# Design review: a minibinder against a BNR/Asp-box repeat protein

The target is a BNR/Asp-box repeat protein from Bacteroidota.

Target sequence, possibly a single domain: MSKMIHYGSEMLRINEEKGTIEYSTNGGRIWSSRYTGSSAGEFLDLCPYGDELLAVTTKGIYYSTNGGRTWSSRYTGSSTGEIESLKDNGSELLATTSKGLYYSKNAGRTWSKRS

Starting binder sequence: DEEEKLEMDQANLTSLQKMIVKYKGKLRGLEAIRKRNGGLTPEEQADERVYQKAVRDYKSDVVDTRAKIAARKERIRQLKLNQ

Computed backbone of the complex, before any changes:
């Protein structure tokens, strides 16, 4: 579960008390608000993936193309179970879920169960 | 088993179709703004590009997923003929 990540020249983290996203430009010494909206639900995990930033939220998987400033839904289906975390293993996107391990070959738009 | 994989492929298709409807709706909203305001702001133009790409990507995935569904149905049919 990735609560804090390096992203470009910044660090990004999830504020677990608020369910929001913060950033730092000075190595984590000072943190500022990046995103405080609630339309995506509460943020649970962040995962850089290609030129996008993916997030696990209480509503599913969301993505940002601008460093977490705005978010769009990627996957809100329930067939995987509750998604808990994401990992880029270099070839596929892996999701740990309440129903097991799933993988996606298209940045989280569709999912298959890892045997 | 193949039947479980078919069920997942069918769920993927439903999810893709819902996302296409969602993003097409967002594009209609932007078109209404364009007509009302005589154009879009730079932020709205960026949003438009995101939504257009999403629709293209989801439509491509629908084609792929339908092909997977058809192939699995045929494989299940062949397996049943061998019983």
């Amino acid at each position: 579960m990735s609560k804090m990540i390096h992203y470009g020249s910044e660090m990004l983290r999830i504020n677990e008390e608020k369910g929001t996203i913060e950033y730092s430009t000075n190595g984590g010494r000072i943190w500022s608000s990046r995103y405080t909206g609630s339309s995506a639900g509460e943020f649970l995990d962040l995962c850089p993936y290609g030129d996008e930033l993916l997030a696990v939220t209480t509503k599913g998987i969301y993505y940002s193309t601008n460093g977490g400033r705005t978010w769009s839904s990627r996957y809100t289906g329930s067939s995987t179970g509750e998604i808990e975390s994401l990992k880029d293993n270099g070839s596929e996107l892996l999701a740990t879920t309440s129903k097991g391990l799933y993988y996606s070959k298209n940045a989280g738009r569709t999912w298959s169960k890892r045997s | 088993d193949e039947e479980e994989k078919l069920e997942m492929d069918q769920a993927n298709l439903t999810s893709l179709q819902k996302m296409i409807v969602k993003y097409k709706g967002k594009l209609r909203g932007l078109e209404a703004i364009r007509k009302r305001n005589g154009g879009l702001t730079p932020e709205e133009q960026a949003d438009e590009r995101v939504y257009q790409k999403a629709v293209r990507d989801y439509k491509s995935d629908v084609v792929d997923t339908r092909a997977k569904i058809a192939a699995r149905k045929e494989r299940i049919r062949q397996l049943k003929l061998n019983q």

All structures and effects on binding described here are computed by a model rather than measured.

## Round 1: L16A and M19Q

For L16A with M19Q, both in binder helix 1, predicted binding is higher than at the start. M19 only rests against target S73, whereas the Q19 amide hydrogen-bonds to that serine and to the backbone of target S73 and R74. Satisfying these polar strand groups plausibly outweighs the contact with target T110 that A16 gives up. Elsewhere, binder D61 gains packing against target R109, and binder M8 loses it against target Y102. This variant becomes the working design.

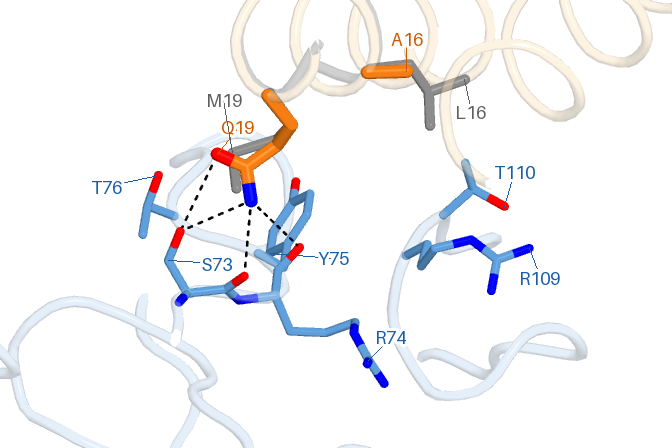
M19Q and L16A near target S73, R74 and T110, with old side chains gray, new ones orange and target residues blue. Each close-up shows one of several predicted models, with close polar atoms joined by dashes; the discussion ignores those that don't recur across predictions.

## Round 2: A11G and Y51L

The variant assessed here carries A11G and Y51L, and its predicted binding is far weaker than the working design's. Binder A11 and Y51 only graze target S79 and S72, respectively, so contacts do little to explain why the model finds no reliable complex. Glycine may destabilize helix 1, but its effect is not isolated. Neither mutation is kept.

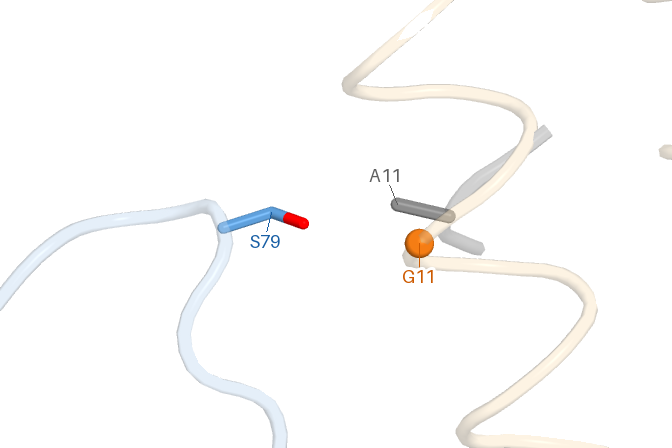
A11G beside target S79.

## Round 3: A11V and D61L

In predicted binding, the A11V and D61L variant is severely impaired, and it is dropped. In binder helix 2, D61 forms a salt bridge with target R109, hydrogen-bonds to target N106 and lies against target R109 and T110. Leucine can make neither polar interaction, a likely reason the binder cannot be placed with confidence. A branched valine near target S79 could also contribute.

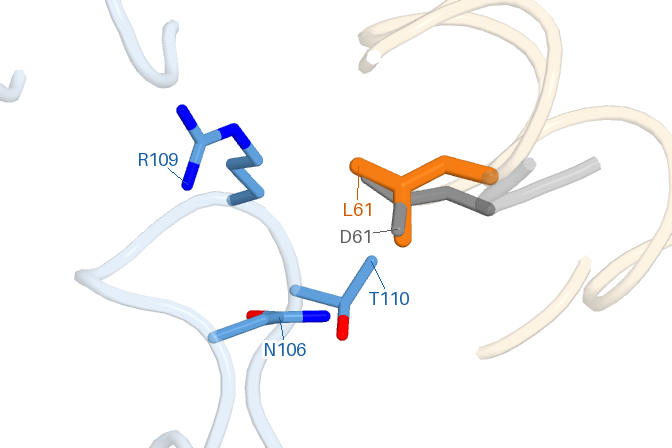
D61L with target N106, R109 and T110.

## Round 4: M8F and Y23F

Computed against the working design, M8F with Y23F is strongly negative for binding. Binder M8 nestles against target S79 and W111, while binder Y23 hydrogen-bonds to the backbone of target S73. Phenylalanine is stiffer than methionine and lacks tyrosine's hydroxyl, so either change could account for the lack of a convincing complex. Both are discarded.

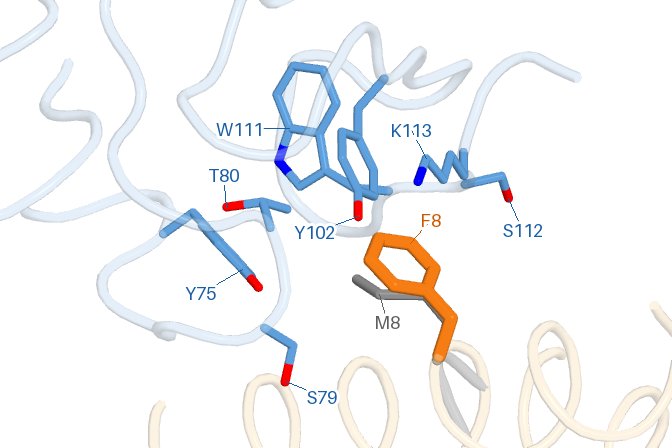
M8F, overlaid on the earlier design's pose, near target S79, Y102 and W111.

## Round 5: M8Y and V50K

The M8Y and V50K variant is predicted to bind much worse, with no dependable placement on the target. A ring again replaces the flexible methionine beside target W111, and a charged lysine replaces the helix 2 valine that sits against target Y63. Both target aromatics may prefer aliphatic partners, though the two effects cannot be separated. The working design stands.

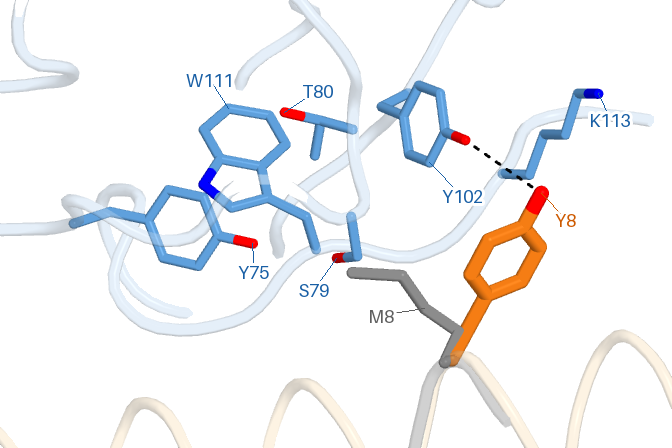
M8Y among target Y75, S79, Y102 and W111.

## Round 6: N12D and K22H

For N12D with K22H, modelled binding is far lower, and the pair is set aside. Binder N12 leans on target T110 and hydrogen-bonds to the backbone of target W111, while binder K22 hydrogen-bonds to target S73. Aspartate keeps asparagine's shape but cannot donate a hydrogen bond, which may be what this backbone needs. The variant's structure is too uncertain to confirm that.

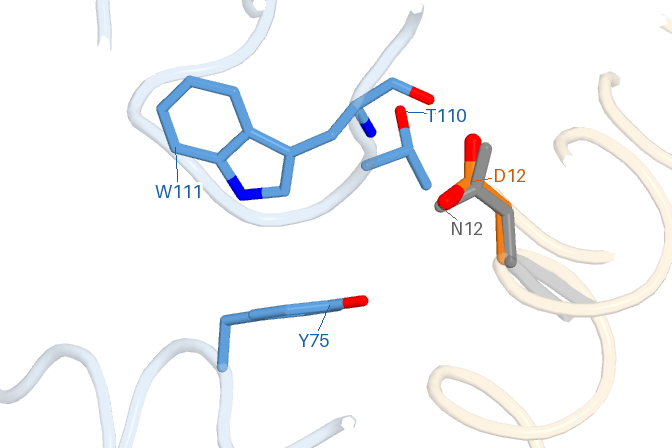
N12D, superimposed on the earlier design's pose, with target Y75, T110 and W111.

## Round 7: Y23R and T65F

This round assesses Y23R with T65F, and predicted binding is much weaker than the working design's. Arginine may be too flexible to reproduce the tyrosine's hydrogen bond to the target S73 backbone. Phenylalanine adds bulk where binder T65 only brushes target T110, and could crowd that loop. No trustworthy complex emerges, and neither mutation goes forward.

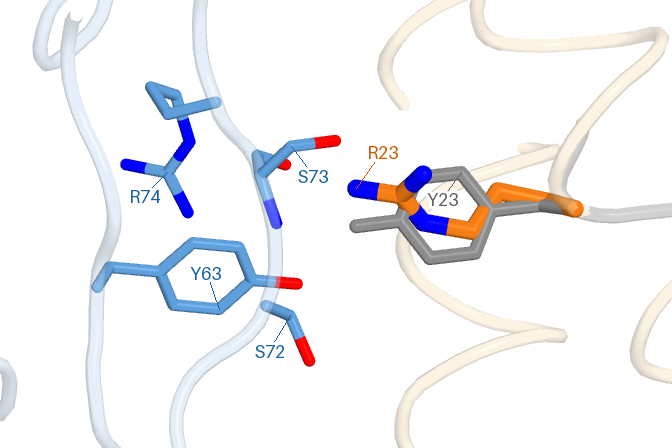
Y23R, laid onto the earlier design's pose, near target Y63, S72, S73 and R74.

## Round 8: K22L and T65E

Binding-wise, the K22L and T65E variant is predicted to be improved. Binder L22 gives up the lysine's hydrogen bond and hardly reaches target S73, so that bond appears dispensable. Binder E65 turns a marginal contact with target T110 into real packing. Its longer reach may help, as may a negative charge near target R109, although no salt bridge is seen. Both mutations join the working design.

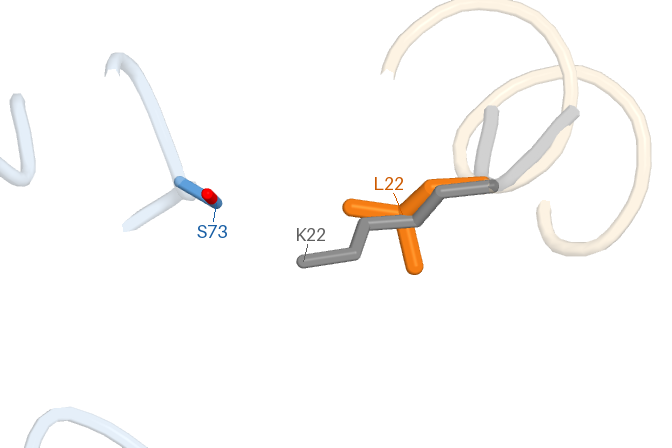
K22L beside target S73.

## Round 9: L22M, Y23M and A54L

Computed against the working design, L22M, Y23M and A54L together are strongly negative for binding and leave the binder's position unresolved. Binder Y23 lies against target S72 and bonds to the target S73 backbone, a bond methionine is unlikely to replace. Binder L22 and A54 only skim target S73 and Y63, respectively, though leucine at 54 might crowd the latter. All three mutations are dropped.

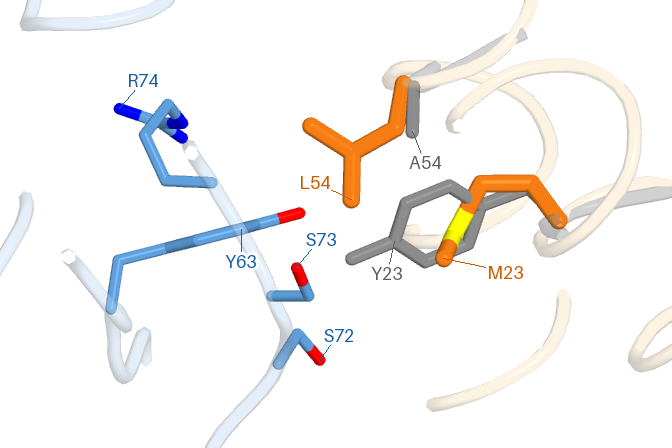
Y23M and A54L, overlaid on the earlier design's pose, with target Y63, S72 and S73.

## Round 10: D47L and K68A

The D47L and K68A variant is expected to bind better, and it becomes the working design. Neither original helix 2 residue holds a consistent contact with the target. Afterwards, binder L47 just reaches target T70 and A68 still makes no lasting contact, so contacts do not explain the gain. Leucine's greater helix propensity than aspartate's is one possible contribution.

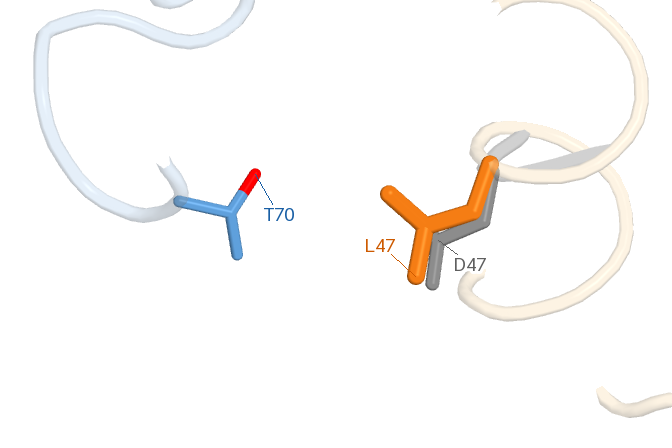
D47L near target T70.

## Round 11: S15F, G39S and D57Q

For S15F, G39S and D57Q together, predicted binding is higher, and all three are carried forward. Binder S15 scarcely meets target Y75, whereas F15 spreads across target R74, Y75, T76 and G77. This added coverage is a plausible source of the gain, though it is not tested alone.

Binder Q57 stays against target R109 but loses the aspartate's salt bridge, and binder Q19 loses its bond to the target R74 backbone. Position 39, in a binder loop, has no stable target contact before or after.

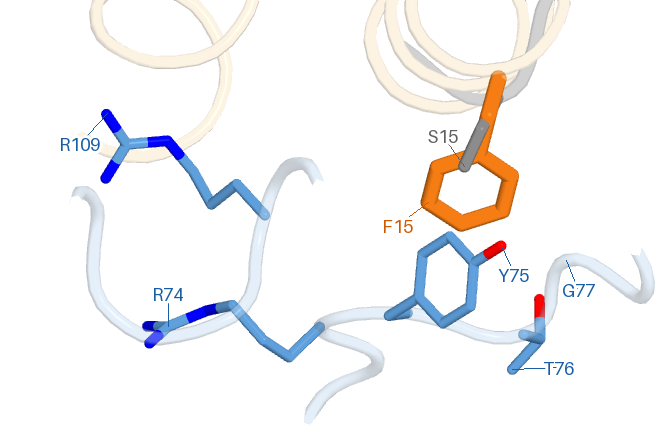
S15F with target R74, Y75, T76 and G77.

## Round 12: N12V and Q19H

Here the variant is N12V with Q19H, and its computed binding is far weaker than the working design's. The binder docks differently, with V12 against target M4 and I5 and H19 glancing off target S2. The hydrogen bonds from binder N12 to target W111 and from binder Q19 to target S73 are gone, suggesting that one or both amides help locate the binder. The pair is rejected.

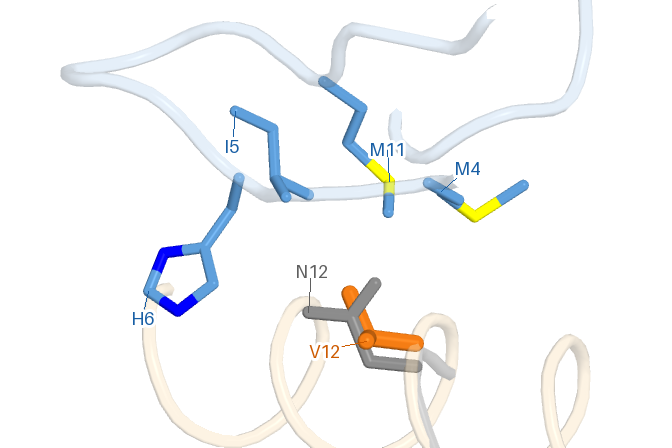
N12V near target M4, I5, H6 and M11, with the old binder laid onto the new pose.

## Round 13: N12S and Y58D

In modelled binding, the N12S and Y58D variant is heavily impaired, with no well-defined complex. Binder Y58 links two target segments, hydrogen-bonding to the R74 backbone and resting on R109. Aspartate has neither its reach nor its ring, and serine at binder position 12 may fall short of the target W111 backbone. The working design is unchanged.

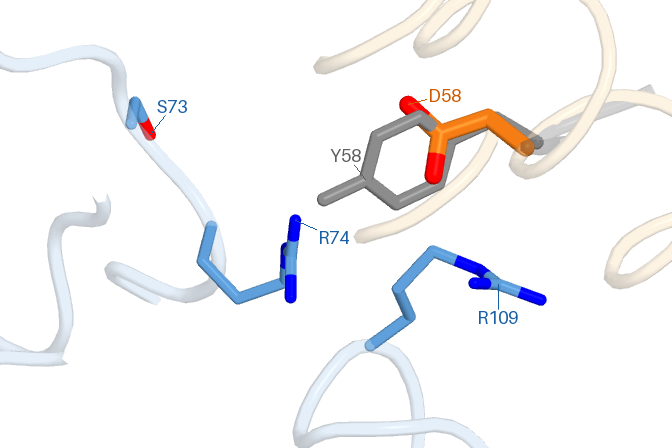
Y58D, superimposed on the earlier design's pose, with target S73, R74 and R109.

## Round 14: F15H and Y23S

Compared with the working design, F15H with Y23S computes as strongly negative for binding and is not kept. Binder H15 covers only target Y75 and T76, though it bonds to the latter's backbone. Binder S23 loses the tyrosine's hold on target S72 and S73, and binder Q19 loses its bond to the target S73 backbone. Binder Y51 gains packing and a hydrogen bond with target S72, apparently too little to compensate.

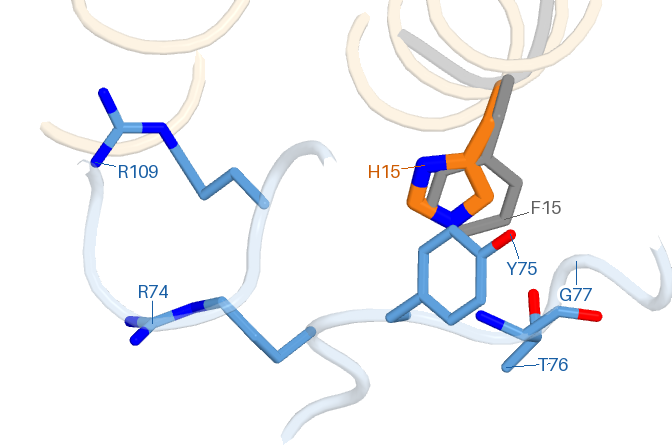
F15H with target R74, Y75, T76 and G77.

## Round 15: F15H, Q19H and D61A

The F15H, Q19H and D61A variant is predicted to bind much worse, and the binder shifts on the target. Binder H15 lies against target Y75 and bonds to the target T76 backbone, while H19 keeps the bond to target S73's side chain but not its backbone. Binder A61 barely reaches target N106 and T110, forfeiting the hydrogen bond and salt bridge. These losses may add up, and none of the mutations is retained.

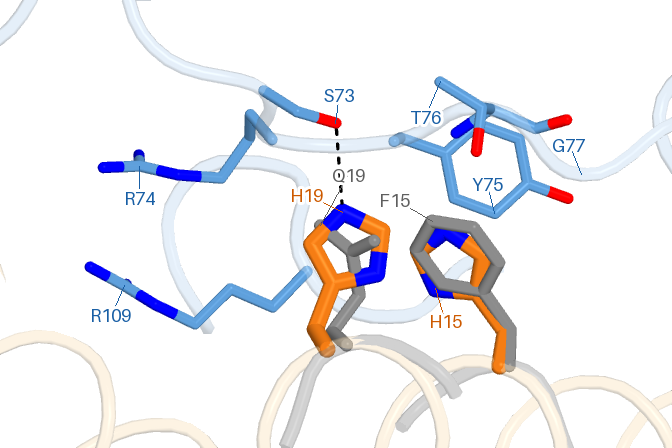
F15H and Q19H along target S73 to G77.

## Round 16: N12M and Y58M

For N12M with Y58M, predicted binding is far lower, and the model settles on no credible arrangement. Methionine offers packing but cannot replace the hydrogen bonds that binder N12 and Y58 make to the backbone of target W111 and R74, respectively. Nonpolar bulk seems insufficient at one or both sites, and the original residues stay.

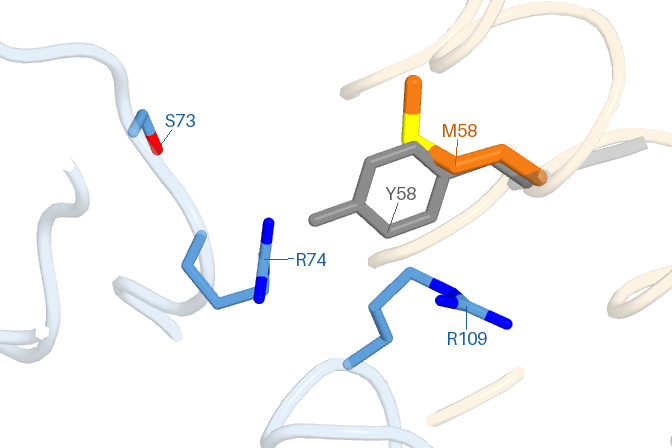
Y58M, laid onto the earlier design's pose, near target S73, R74 and R109.

## Round 17: Q19H and A54E

The pair assessed is Q19H and A54E, and its expected binding is far weaker than the working design's. Histidine may not match glutamine's grip on both the side chain and backbone of target S73. Glutamate puts bulk and charge where binder A54 lightly meets target Y63. The complex is too uncertain to distinguish these explanations, and both mutations are dropped.

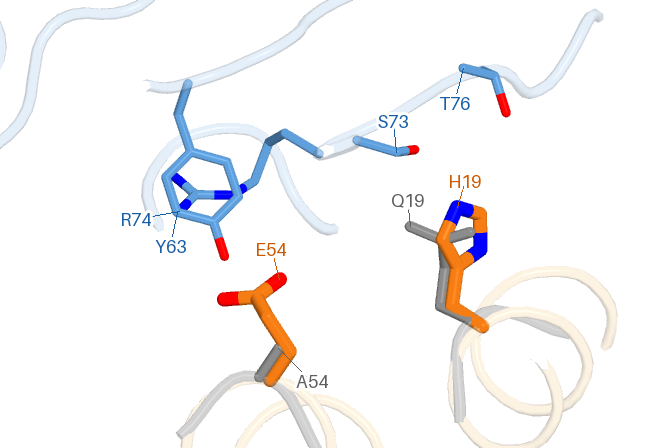
Q19H and A54E, overlaid on the earlier design's pose, with target Y63, S73 and R74.

## Round 18: F15E and L47F

The F15E and L47F variant is predicted to bind about as well as the working design. Binder E15 covers only target Y75 and T76, but hydrogen-bonds to target T76 and to the backbone of T76 and G77. Binder F47 settles against target T70, while binder Q19 loses its bond to the target S73 backbone. Gains and losses appear to cancel, and the pair is not adopted.

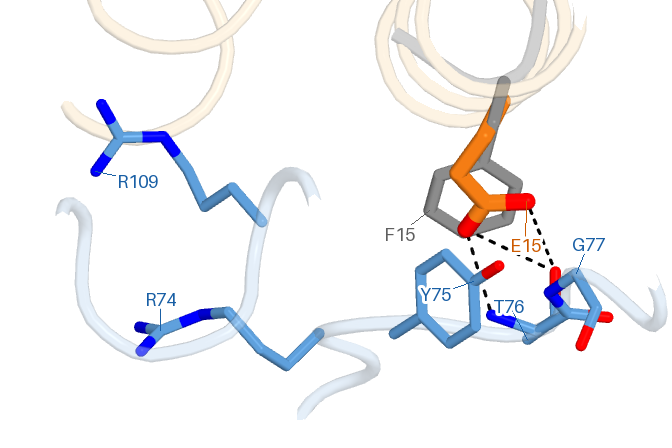
F15E with target R74, Y75, T76 and G77.

## The final design

The best design overall comes from round 11 and is predicted to bind far better than the start, with a confidently modelled interface. It carries S15F, L16A, M19Q, K22L, G39S, D47L, D57Q, T65E and K68A.

Final binder sequence: DEEEKLEMDQANLTFAQKQIVLYKGKLRGLEAIRKRNGSLTPEEQALERVYQKAVRQYKSDVVDERAAIAARKERIRQLKLNQ

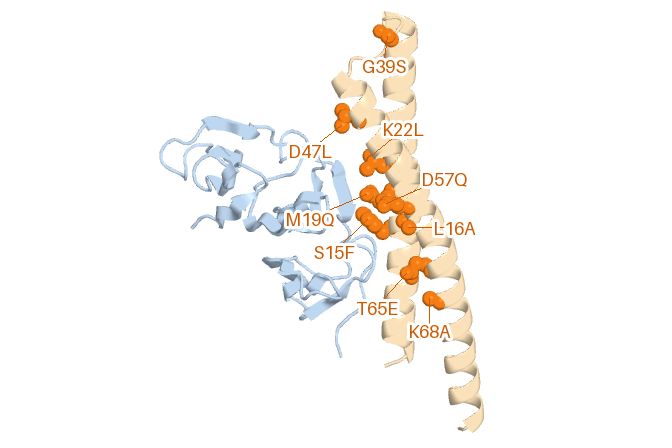
The whole final complex, with the target pale blue, the binder pale orange and side chains that differ from the start as orange spheres.

## What this target wants from a binder

The predictions favor two helices whose side chains hydrogen-bond to the target's backbone: amides at binder N12 and Q19 for target W111 and S73, and tyrosines at binder Y23 and Y58 for target S73 and R74. They also favor an acidic D61 on the binder, facing target N106 and R109.

Around these bonds, the preferred packing places binder M8 against target S79 and W111, V50 against target Y63, Q57 against target R109 and E65 against target T110. Binder F15 covers target R74 to G77, although a hydrogen-bonding glutamate there does about as well alongside L47F. The hydrogen bond from binder K22 and the salt bridge from binder D57 appear expendable.

The predictions disfavor variants that replace binder N12, Y23, Y58 or D61, or that carry an aromatic at 8, glycine or valine at 11, histidine at 15 or 19, lysine at 50, or a larger residue at 54. Every mutation comes paired or grouped with others, so these preferences are inferences, best supported at binder N12 and Y23, where many different replacements accompany a large predicted loss.